A lone tryptophan lies at the binding site of this target, a tail assembly chaperone, on a mostly helical surface crowded with charged side chains. The binder was an antibody Fv. All structures and binding outcomes described here were estimated by computation, and none was measured.

Target sequence: MSDNRFRVHVGGDLSGNVVVGANNTVTNAPVRLTAGEADDLAALFARLRAQLGAEDDAARAKVDDLEEAITDGEPDLATMESVRNWFGRRMPRLAASVSELILNPVVTKLVGAAGAGLAAEFTRRFGG

Starting design: VH: QVQLQQPGAELVKPGASVKLSCKASGYTFTDAYMHWVKQRPGRGLEWIGRIDPEDGITKYNEKFKSKATLTVDKPSSTAYMQLSSLTSEDSAVYYCARADGDRYNAFDYWGQGTTVTVSS VL: QAVVTQESALTTSPGETVTLTCRSSTGAVADGYYVNWVQEKPDHLFTGLIGGTSNRIPGVPARFSGSLIGNKAALTITGAQTEDEAIYFCALDYRSRNVFGGGTKLTVL

Predicted starting complex, target first:
Amino acid sequence: MSDNRFRVHVGGDLSGNVVVGANNTVTNAPVRLTAGEADDLAALFARLRAQLGAEDDAARAKVDDLEEAITDGEPDLATMESVRNWFGRRMPRLAASVSELILNPVVTKLVGAAGAGLAAEFTRRFGG
Amino acid sequence: QVQLQQPGAELVKPGASVKLSCKASGYTFTDAYMHWVKQRPGRGLEWIGRIDPEDGITKYNEKFKSKATLTVDKPSSTAYMQLSSLTSEDSAVYYCARADGDRYNAFDYWGQGTTVTVSS
Amino acid sequence: QAVVTQESALTTSPGETVTLTCRSSTGAVADGYYVNWVQEKPDHLFTGLIGGTSNRIPGVPARFSGSLIGNKAALTITGAQTEDEAIYFCALDYRSRNVFGGGTKLTVL
């Protein structure tokens, strides 16, 4: 599980959650999820993926895009909105599930910690 | 009769940028991903990245994140890859390849490739 | 970064069954990968054969099949023909990112 930085660890003396870059590089206020919050977020994505069948490769790719947009670095709101809109057009039966995932408290915590400007934009894009 | 049309060659100077095109026909442009692949002699194939023409979402091989920028122009059904800060290591054949994102992530149709030569 | 390994070359004869393999340095191919197979013929003529590990692309001859065998992906050509002489690449797709293997040159004598 090398790309899940909330649970990714570099071998040897580092274990548990690894925060890459944010505490040691370029951001002033990196967000760290607790192990429980990281597990909760992973479970949301697992539940969403469980609703996809063998022929839903396009939707699976969009879920991967959404997970990366939320968890890899600063939240990418444009990508998150694009994925929500894609499900609204192409797979409406999951549109509510995707919207509920985006509005989950763990996601809003990540957005809020990235800054007030991003939080305001998040509310504008998703806060309806 | 899916076709991906690429120019045959580009000759460019080190340090410059180049924008490669891939014009798609014979299908609905927004229904499939467009991938870009690099081939150097003796080095096999390297996946550069892909773009979903419907919404512009991209994915990149980490090696190419600072080198390549993928875009599309929906009205002309054309995908583009811009390569920046060219060096001799960028001399290669570059392919666009389609993948049907709704059914398979296959590279089912390929362009003929554009040969990029970076020389002083 | 994953390294994807294929046989560098294989030789077969018309009518024989040949299996090409594709494996990853980072684990078993079954762990969340999708496998694509591509054929390269002379003059850089690339054609897709298999997507999604086992799904034959429309128009591809039925003698081509994709599967998983143990921890590797496999392309099987059942009843090889002389026009099957080509270079075959696998690409391992993990979460929308692809890594190509080095390619297998198949000779059909």
């Amino acid at each position: 599980m090398s790309d899940n930085r909330f649970r990714v660890h570099v071998g040897g003396d580092l274990s548990g959650n690894v925060v890459v870059g944010a505490n040691n590089t370029v951001t002033n206020a990196p967000v760290r999820l607790t192990a429980g919050e990281a597990d909760d977020l992973a479970a949301l994505f697992a539940r969403l993926r469980a609703q996809l069948g063998a022929e839903d490769d396009a939707a699976r790719a969009k879920v991967d895009d959404l997970e990366e947009a939320i968890t890899d670095g600063e939240p990418d709101l444009a990508t998150m909105e694009s994925v929500r809109n894609w499900f609204g057009r192409r797979m409406p039966r999951l549109a509510a599930s995707v919207s509920e995932l985006i509005l989950n408290p763990v996601v809003t915590k990540l957005v809020g910690a990235a800054g007030a400007g991003l939080a305001a934009e998040f509310t504008r894009r998703f806060g309806g | 009769q899916v076709q991906l049309q690429q120019p045959g060659a580009e000759l460019v100077k080190p340090g410059a940028s180049v924008k490669l095109s891939c014009k798609a026909s014979g299908y609905t442009f927004t229904d499939a991903y467009m991938h870009w692949v690099k081939q150097r002699p003796g080095r096999g194939l390297e996946w550069i990245g892909r773009i979903d023409p419907e919404d512009g979402i991209t994915k990149y091989n980490e090696k190419f994140k600072s080198k390549a920028t993928l875009t599309v122009d929906k009205p002309s059904s054309t995908a583009y890859m811009q390569l920046s800060s060219l060096t001799s290591e960028d001399s290669a054949v570059y392919y666009c390849a389609r993948a049907d994102g709704d059914r398979y992530n296959a590279f089912d149709y390929w362009g003929q490739g554009t040969t990029v030569t970076v020389s002083s | 970064q994953a390294v994807v390994t294929q046989e560098s070359a294989l030789t077969t004869s018309p009518g024989e069954t040949v299996t090409l393999t594709c494996r990853s340095s980072t684990g078993a191919v079954a762990d969340g990968y999708y496998v694509n197979w591509v054929q390269e013929k002379p003059d850089h003529l690339f054609t897709g054969l298999i997507g999604g590990t086992s799904n034959r692309i429309p128009g591809v001859p039925a003698r081509f099949s994709g599967s998983l065998i143990g921890n590797k992906a496999a392309l099987t050509i059942t009843g090889a023909q002389t026009e099957d002489e080509a270079i075959y690449f696998c690409a391992l797709d993990y979460r929308s990112r692809n890594v190509f293997g080095g390619g297998t040159k198949l000779t059909v004598l």

The prefixes H: and L: mark the antibody's heavy and light chains, each numbered sequentially, and unprefixed residues belong to the target.

In the starting model, H:Glu54 hydrogen-bonded to the tryptophan, Trp86, and acidic heavy-chain residues paired with Lys62, Arg89 and Arg90. Basic residues from both chains met Asp65, Glu67 and Glu68, while H:Tyr33 and L:Tyr34 rested against Ala61 and Arg60, respectively.

## Mutant 1: H:Asn105 and L:Asn55

The form carrying H:asparagine 105 to glycine and L:asparagine 55 to methionine was predicted to grip the target far more tightly than the starting design. Neither asparagine had made a steady contact. In a shifted pose, the backbone of H:Gly105 in CDR-H3 hydrogen-bonded to Asp57, L:Met55 in CDR-L2 lay against Ala54, and L:Ser96 gained hydrogen bonds to Asp64. Glycine may have allowed a closer approach while methionine supplied a nonpolar surface, but their contributions could not be separated. This mutant became the running best.

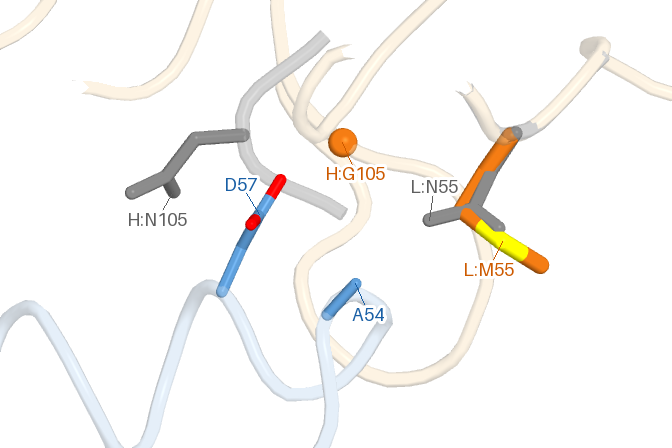
H:asparagine 105 to glycine and L:asparagine 55 to methionine, with old side chains gray, new ones orange, and target residues Ala54 and Asp57 blue. The close-ups each come from a single predicted structure, whose polar contacts are dashed; the description keeps to bonds found in a majority of the models.

## Mutant 2: L:Met55

Given L:methionine 55 to tyrosine, the model expected greatly diminished binding. The tyrosine found no lasting partner to replace Ala54, the pose moved, and CDR-H3 lost backbone hydrogen bonds to Asp57 and Ala58. A broad, rigid ring probably fitted poorly where an aliphatic chain had lain. Methionine was retained.

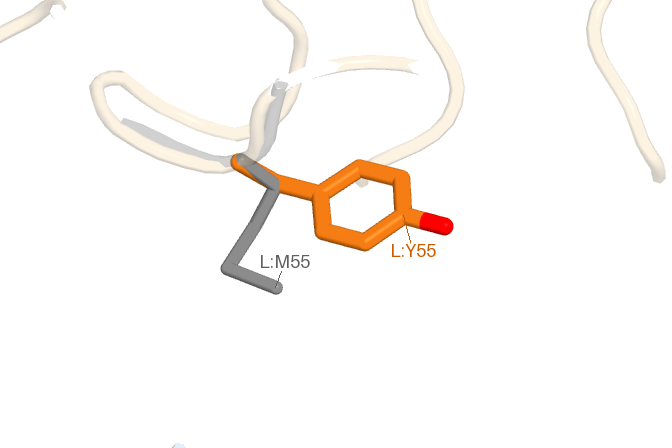
A close view of L:methionine 55 to tyrosine.

## Mutant 3: L:Tyr34 and L:Ser96

After L:tyrosine 34 to arginine and L:serine 96 to alanine, the binder was predicted to hold on far more loosely than the running best. L:Tyr34 in CDR-L1 had leaned on Arg60, and L:Ser96 in CDR-L3 had bonded to Asp64 through both backbone and side chain. The mutant could not be placed reliably on the target. Repulsion from Arg60 and loss of the serine hydroxyl were both plausible causes, and neither mutation was kept.

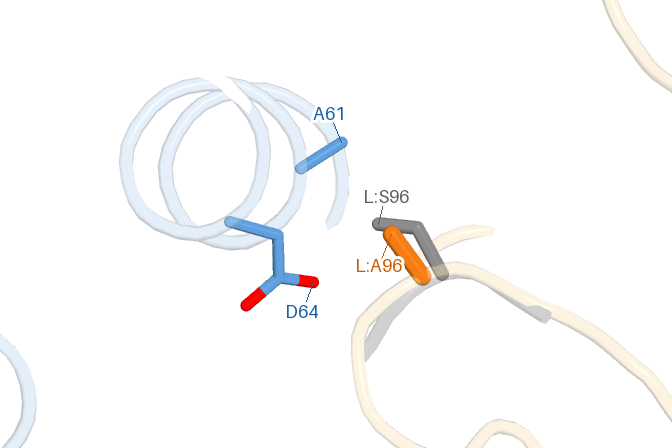
L:serine 96 to alanine, shown with Ala61 and Asp64.

## Mutant 4: H:Tyr104 and L:Ile57

Together, H:tyrosine 104 to glycine and L:isoleucine 57 to valine were expected to strengthen the complex. The CDR-H3 tyrosine had only grazed Glu55 and Asp57, whereas the glycine formed a main-chain hydrogen bond with the backbone of Glu55. L:Tyr34 also reached Ala54, although H:Gly105 lost its bond to Asp57 and L:Asp93 came near that like charge.

Removing the ring may have let CDR-H3 settle against the target's loop. The CDR-L2 residue made no steady contact as isoleucine or valine, but an indirect effect could not be excluded. Both mutations entered the running best.

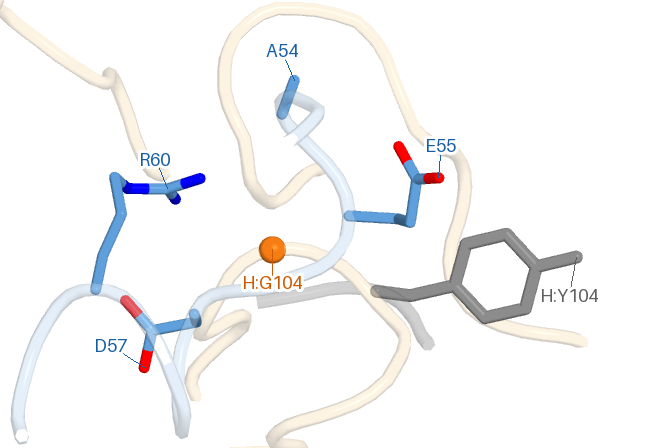
H:tyrosine 104 to glycine, shown with Ala54, Glu55, Asp57 and Arg60.

## Mutant 5: L:Ser96

The prediction for L:serine 96 to methionine was much poorer binding. Methionine touched Ala61 but gave up the serine's hydrogen bonds and packing with Asp64. The pose changed, and H:Tyr33 lost its contact with Ala61. This single mutation suggested that a small hydrogen-bond donor beside Asp64 was worth more than added nonpolar bulk. Serine stayed.

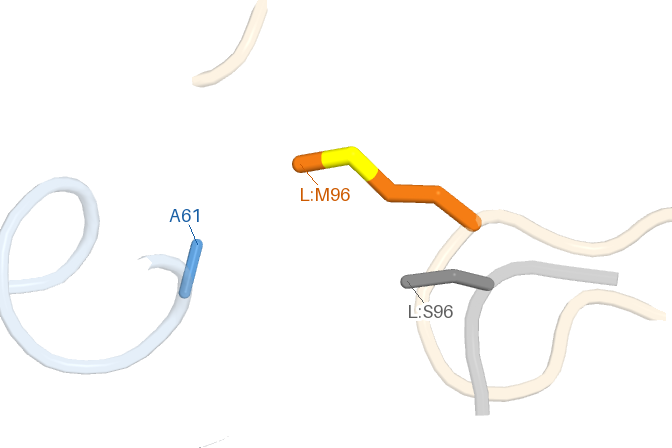
L:serine 96 to methionine, shown with Ala61.

## Mutant 6: H:Asp100

Incorporating H:aspartate 100 to asparagine was predicted to leave affinity about the same. The CDR-H3 aspartate had merely brushed Asp57, and the asparagine had no regular partner. Backbone bonds from H:Gly101 to Asp57 and from H:Gly104 to Glu55 disappeared, so either they mattered little or removing a negative charge near Asp57 offset their loss. The mutation was not adopted.

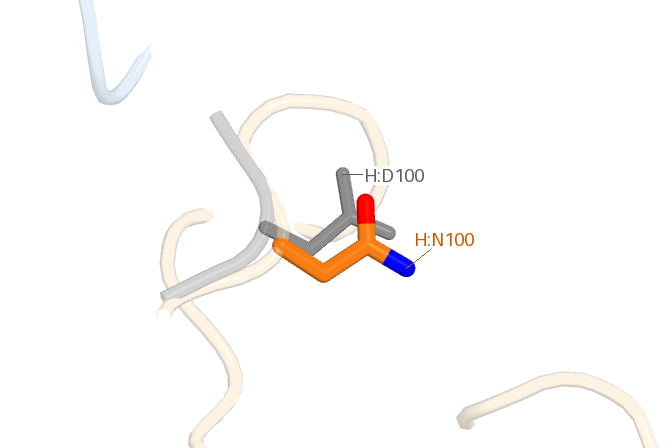
A close view of H:aspartate 100 to asparagine.

## Mutant 7: H:Lys59 and H:Gly105

The form with H:lysine 59 to tyrosine and H:glycine 105 to tyrosine was modelled as gripping far less tightly. H:Lys59 in CDR-H2 had formed salt bridges with Asp65 and Glu68, while H:Gly105 had lain just within reach of Asp57. No dependable pose emerged for the mutant. Lost charge pairing, crowding in CDR-H3, or both could have been responsible, and the pair was discarded.

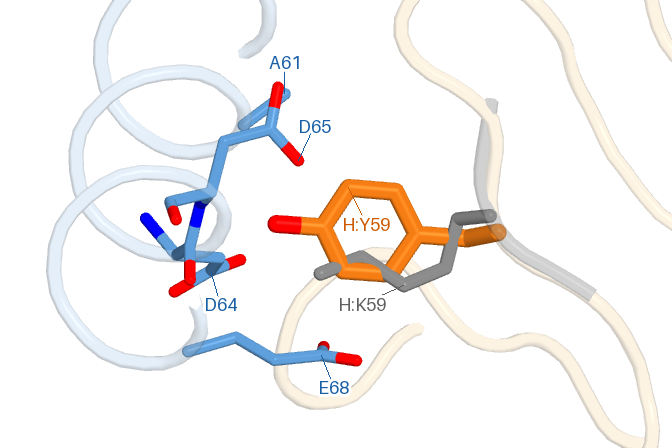
H:lysine 59 to tyrosine, shown with Ala61, Asp64, Asp65 and Glu68.

## Mutant 8: H:Arg50 and H:Gly105

With H:arginine 50 to serine and H:glycine 105 to alanine, the model expected diminished binding. The short serine in CDR-H2 did not replace the arginine's salt bridge to Asp65. Alanine, like glycine, scarcely met Asp57, but the pose shifted and the light chain lost packing against Ala54 and Glu55. The missing salt bridge was a likely cost, although the added methyl group could also have contributed. The running best stood.

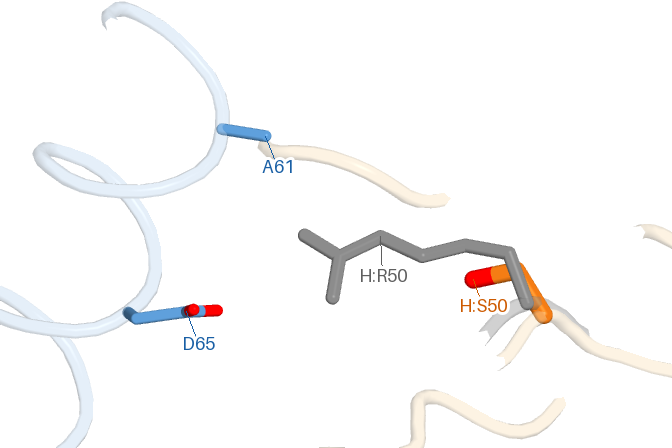
H:arginine 50 to serine, shown with Ala61 and Asp65.

## Mutant 9: H:Arg103

After H:arginine 103 to asparagine, the binder was computed to hold on about as tightly as the running best. This CDR-H3 arginine had made only glancing contact with Glu55, and asparagine made none that persisted. Backbone bonds to Glu55, Asp57 and Ala58 were lost without evident penalty, a reminder that a modelled hydrogen bond need not be essential. Arginine was retained.

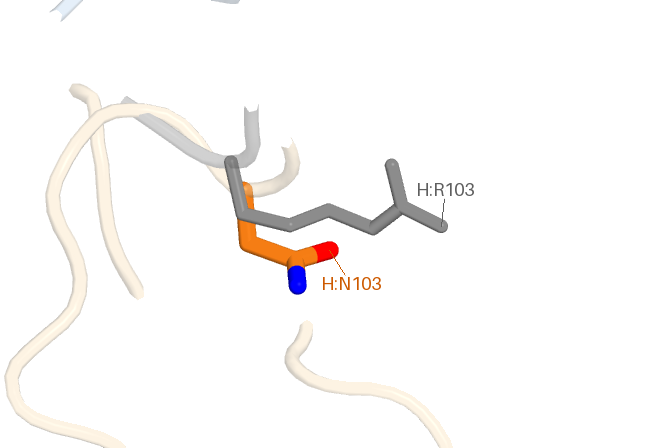
A close view of H:arginine 103 to asparagine.

## Mutant 10: H:Gly104

Changing H:glycine 104 to lysine was expected to weaken the complex greatly. Lysine formed a salt bridge with Asp57 in place of the glycine's backbone bond to Glu55. The binder also shifted, separating H:Tyr33 from Ala61 and H:Asp55 from Ser82. Accommodating a long side chain apparently cost more across the interface than the new charge pair returned, and glycine was kept.

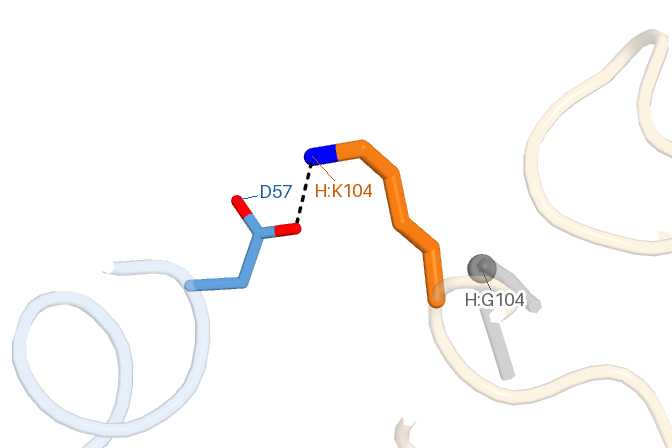
H:glycine 104 to lysine, shown with Asp57.

## Mutant 11: H:Asp102

For H:aspartate 102 to asparagine, predicted binding was essentially unaffected. This CDR-H3 aspartate had paired with Arg90 in the starting design, but in the running best it only skimmed Glu55, as did the asparagine. Its charge seemed to matter little in this pose. The mutation was not carried forward.

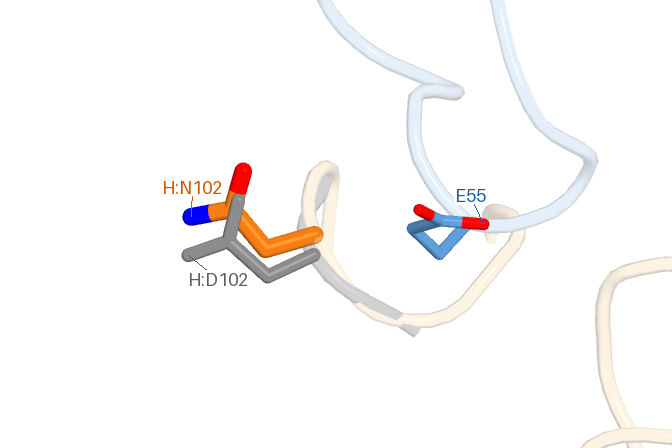
H:aspartate 102 to asparagine, shown with Glu55.

## Mutant 12: H:Asp52 and L:Gly52

Incorporating H:aspartate 52 to valine and L:glycine 52 to isoleucine was predicted to reduce affinity sharply. H:Asp52 in CDR-H2 had formed a salt bridge with Lys62, and L:Gly52 in CDR-L2 had lightly touched Ala54. The mutant's placement was too uncertain to assign contacts. Valine could not pair with the lysine's charge, and isoleucine may have crowded the target's loop, so either might explain the result. Neither was kept.

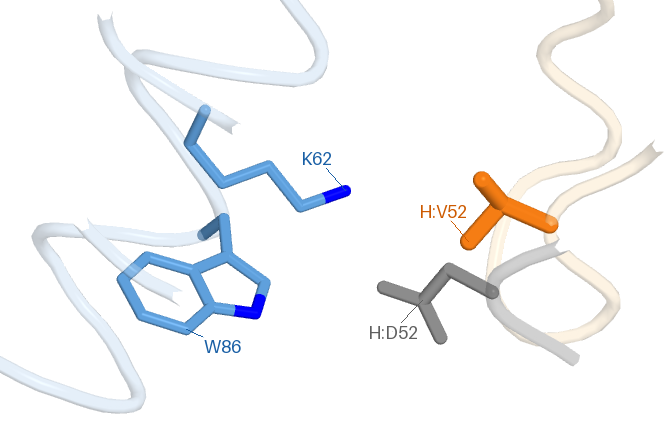
H:aspartate 52 to valine, shown with Lys62 and Trp86.

## Mutant 13: H:Gly104

The H:glycine 104 to arginine form was predicted to grip the target far less tightly. Arginine hardly engaged Asp57, and in the altered pose H:Gly101 lost its backbone bonds while L:Tyr34 left Ala54. Together with the lysine result, this suggested that the position depended on glycine's small size or backbone freedom, despite the acidic residues nearby. Glycine again stayed.

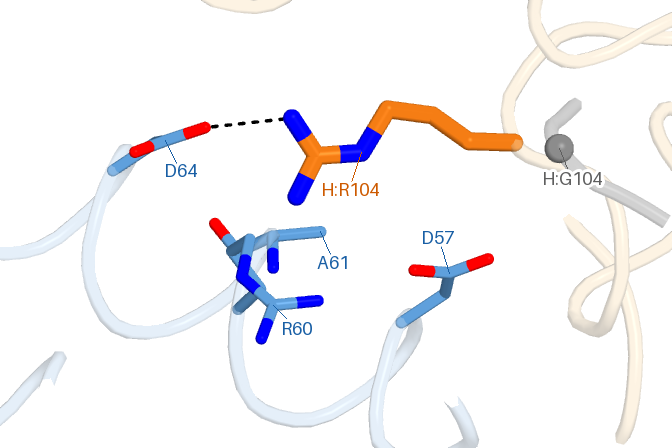
H:glycine 104 to arginine, shown with Asp57, Arg60, Ala61 and Asp64.

## Mutant 14: L:Arg97

Given L:arginine 97 to asparagine, the model expected improved binding. The CDR-L3 arginine had formed a salt bridge with Glu68, whereas asparagine had no stable contact. H:Lys59 lost its bridge to Asp65 but kept Glu68, and H:Arg50 gained packing against Ala61. These contacts did not readily explain the improvement, though less crowding of positive charges around Glu68 was one possibility. This mutant became the running best.

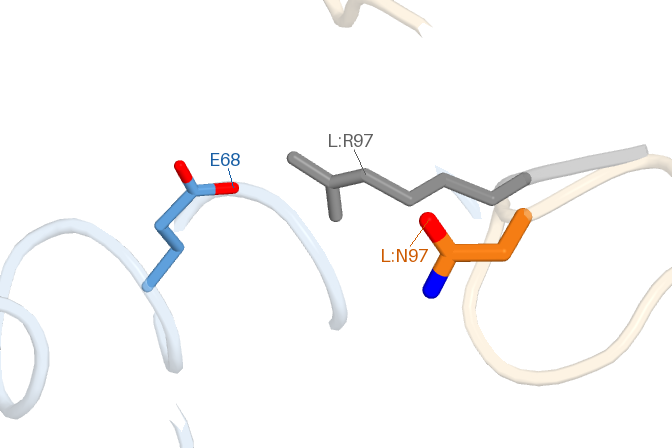
L:arginine 97 to asparagine, shown with Glu68.

## Mutant 15: H:Ile57 and H:Lys59

After H:isoleucine 57 to lysine and H:lysine 59 to asparagine, the modelled hold was far looser than that of the running best. In CDR-H2, the new lysine lay against Asp65 as isoleucine had, and added salt bridges to Asp65 and Glu68. H:Asn59 barely reached either residue, losing the earlier bridge to Glu68, and H:Arg50 came away from Ala61. A positive charge apparently could not simply be moved along the loop, though the mutations were not tested separately. Both were set aside.

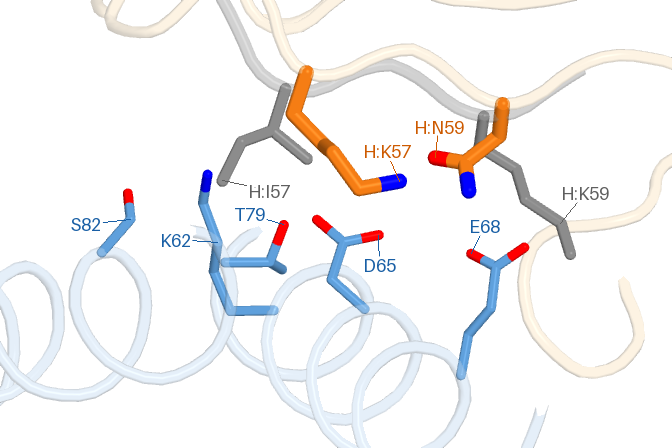
H:isoleucine 57 to lysine and H:lysine 59 to asparagine, shown with Lys62, Asp65, Glu68, Thr79 and Ser82.

## Mutant 16: L:Met55

Changing L:methionine 55 to isoleucine was expected to leave the complex about as stable as before. Methionine by then rested on Glu55, and isoleucine contacted both Ala54 and Glu55. The position seemed to accept aliphatic chains of different shapes more readily than the aromatic tyrosine. Methionine remained in place.

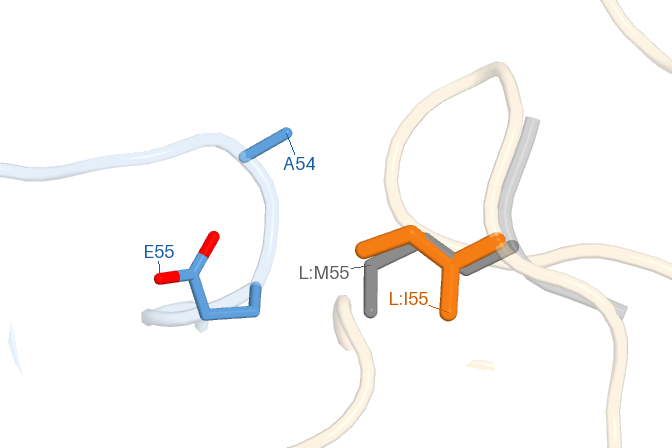
L:methionine 55 to isoleucine, shown with Ala54 and Glu55.

## Mutant 17: H:Thr30 and L:Ser96

The computed outcome of H:threonine 30 to glutamate with L:serine 96 to lysine was much poorer binding. In CDR-H1, a marginal contact with Arg90 became a backbone hydrogen bond. L:Lys96, however, kept only faint contact with Asp64, and packing was lost between H:Arg50 and Ala61 and between L:Arg95 and Arg49. Loss of the serine was the likelier cause, given the methionine result there, but the glutamate could not be cleared. Neither mutation was kept.

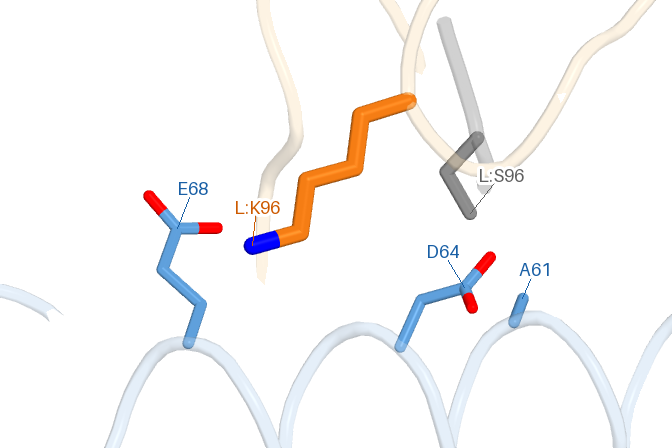
L:serine 96 to lysine, shown with Ala61, Asp64 and Glu68.

## The final design and the target's preferences

Mutant 14 was the best overall, with a confidently modelled interface and far better predicted binding than the start. It carried H:tyrosine 104 to glycine, H:asparagine 105 to glycine, L:asparagine 55 to methionine, L:isoleucine 57 to valine and L:arginine 97 to asparagine.

Final design: VH: QVQLQQPGAELVKPGASVKLSCKASGYTFTDAYMHWVKQRPGRGLEWIGRIDPEDGITKYNEKFKSKATLTVDKPSSTAYMQLSSLTSEDSAVYYCARADGDRGGAFDYWGQGTTVTVSS VL: QAVVTQESALTTSPGETVTLTCRSSTGAVADGYYVNWVQEKPDHLFTGLIGGTSMRVPGVPARFSGSLIGNKAALTITGAQTEDEAIYFCALDYRSNNVFGGGTKLTVL

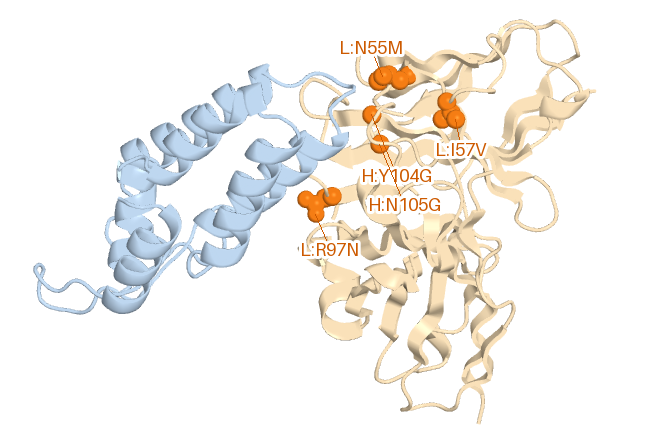
The whole final complex, with the target pale blue, the binder pale orange, and side chains that differ from the start as orange spheres.

The predictions favored a heavy chain that complemented the target's charges: acidic H:Asp31 and H:Glu54 at the Arg89 and Arg90 patch, H:Asp52 and H:Asp55 at Lys62, and basic H:Arg50 and H:Lys59 at Asp65 and Glu68. The rings of H:Tyr33, on Ala58 and Ala61, and L:Tyr34, on Ala54 and Arg60, supplied packing, as did H:Ile57 on Asp65. Support for these positions came only from modelled contacts and paired mutations.

Single mutations gave firmer guidance. The predictions favored a small hydrogen-bonding residue, L:Ser96, against Asp64, an aliphatic methionine or isoleucine at L:55, glycine at H:104, and neutral asparagine over arginine at L:97. Glycine also appeared suitable at H:105, though it was never tested alone, while H:100, H:102 and H:103 each tolerated asparagine. The changes to avoid were tyrosine at L:55 and long side chains at H:104 or L:96, even where a nearby acidic residue seemed to offer a salt bridge.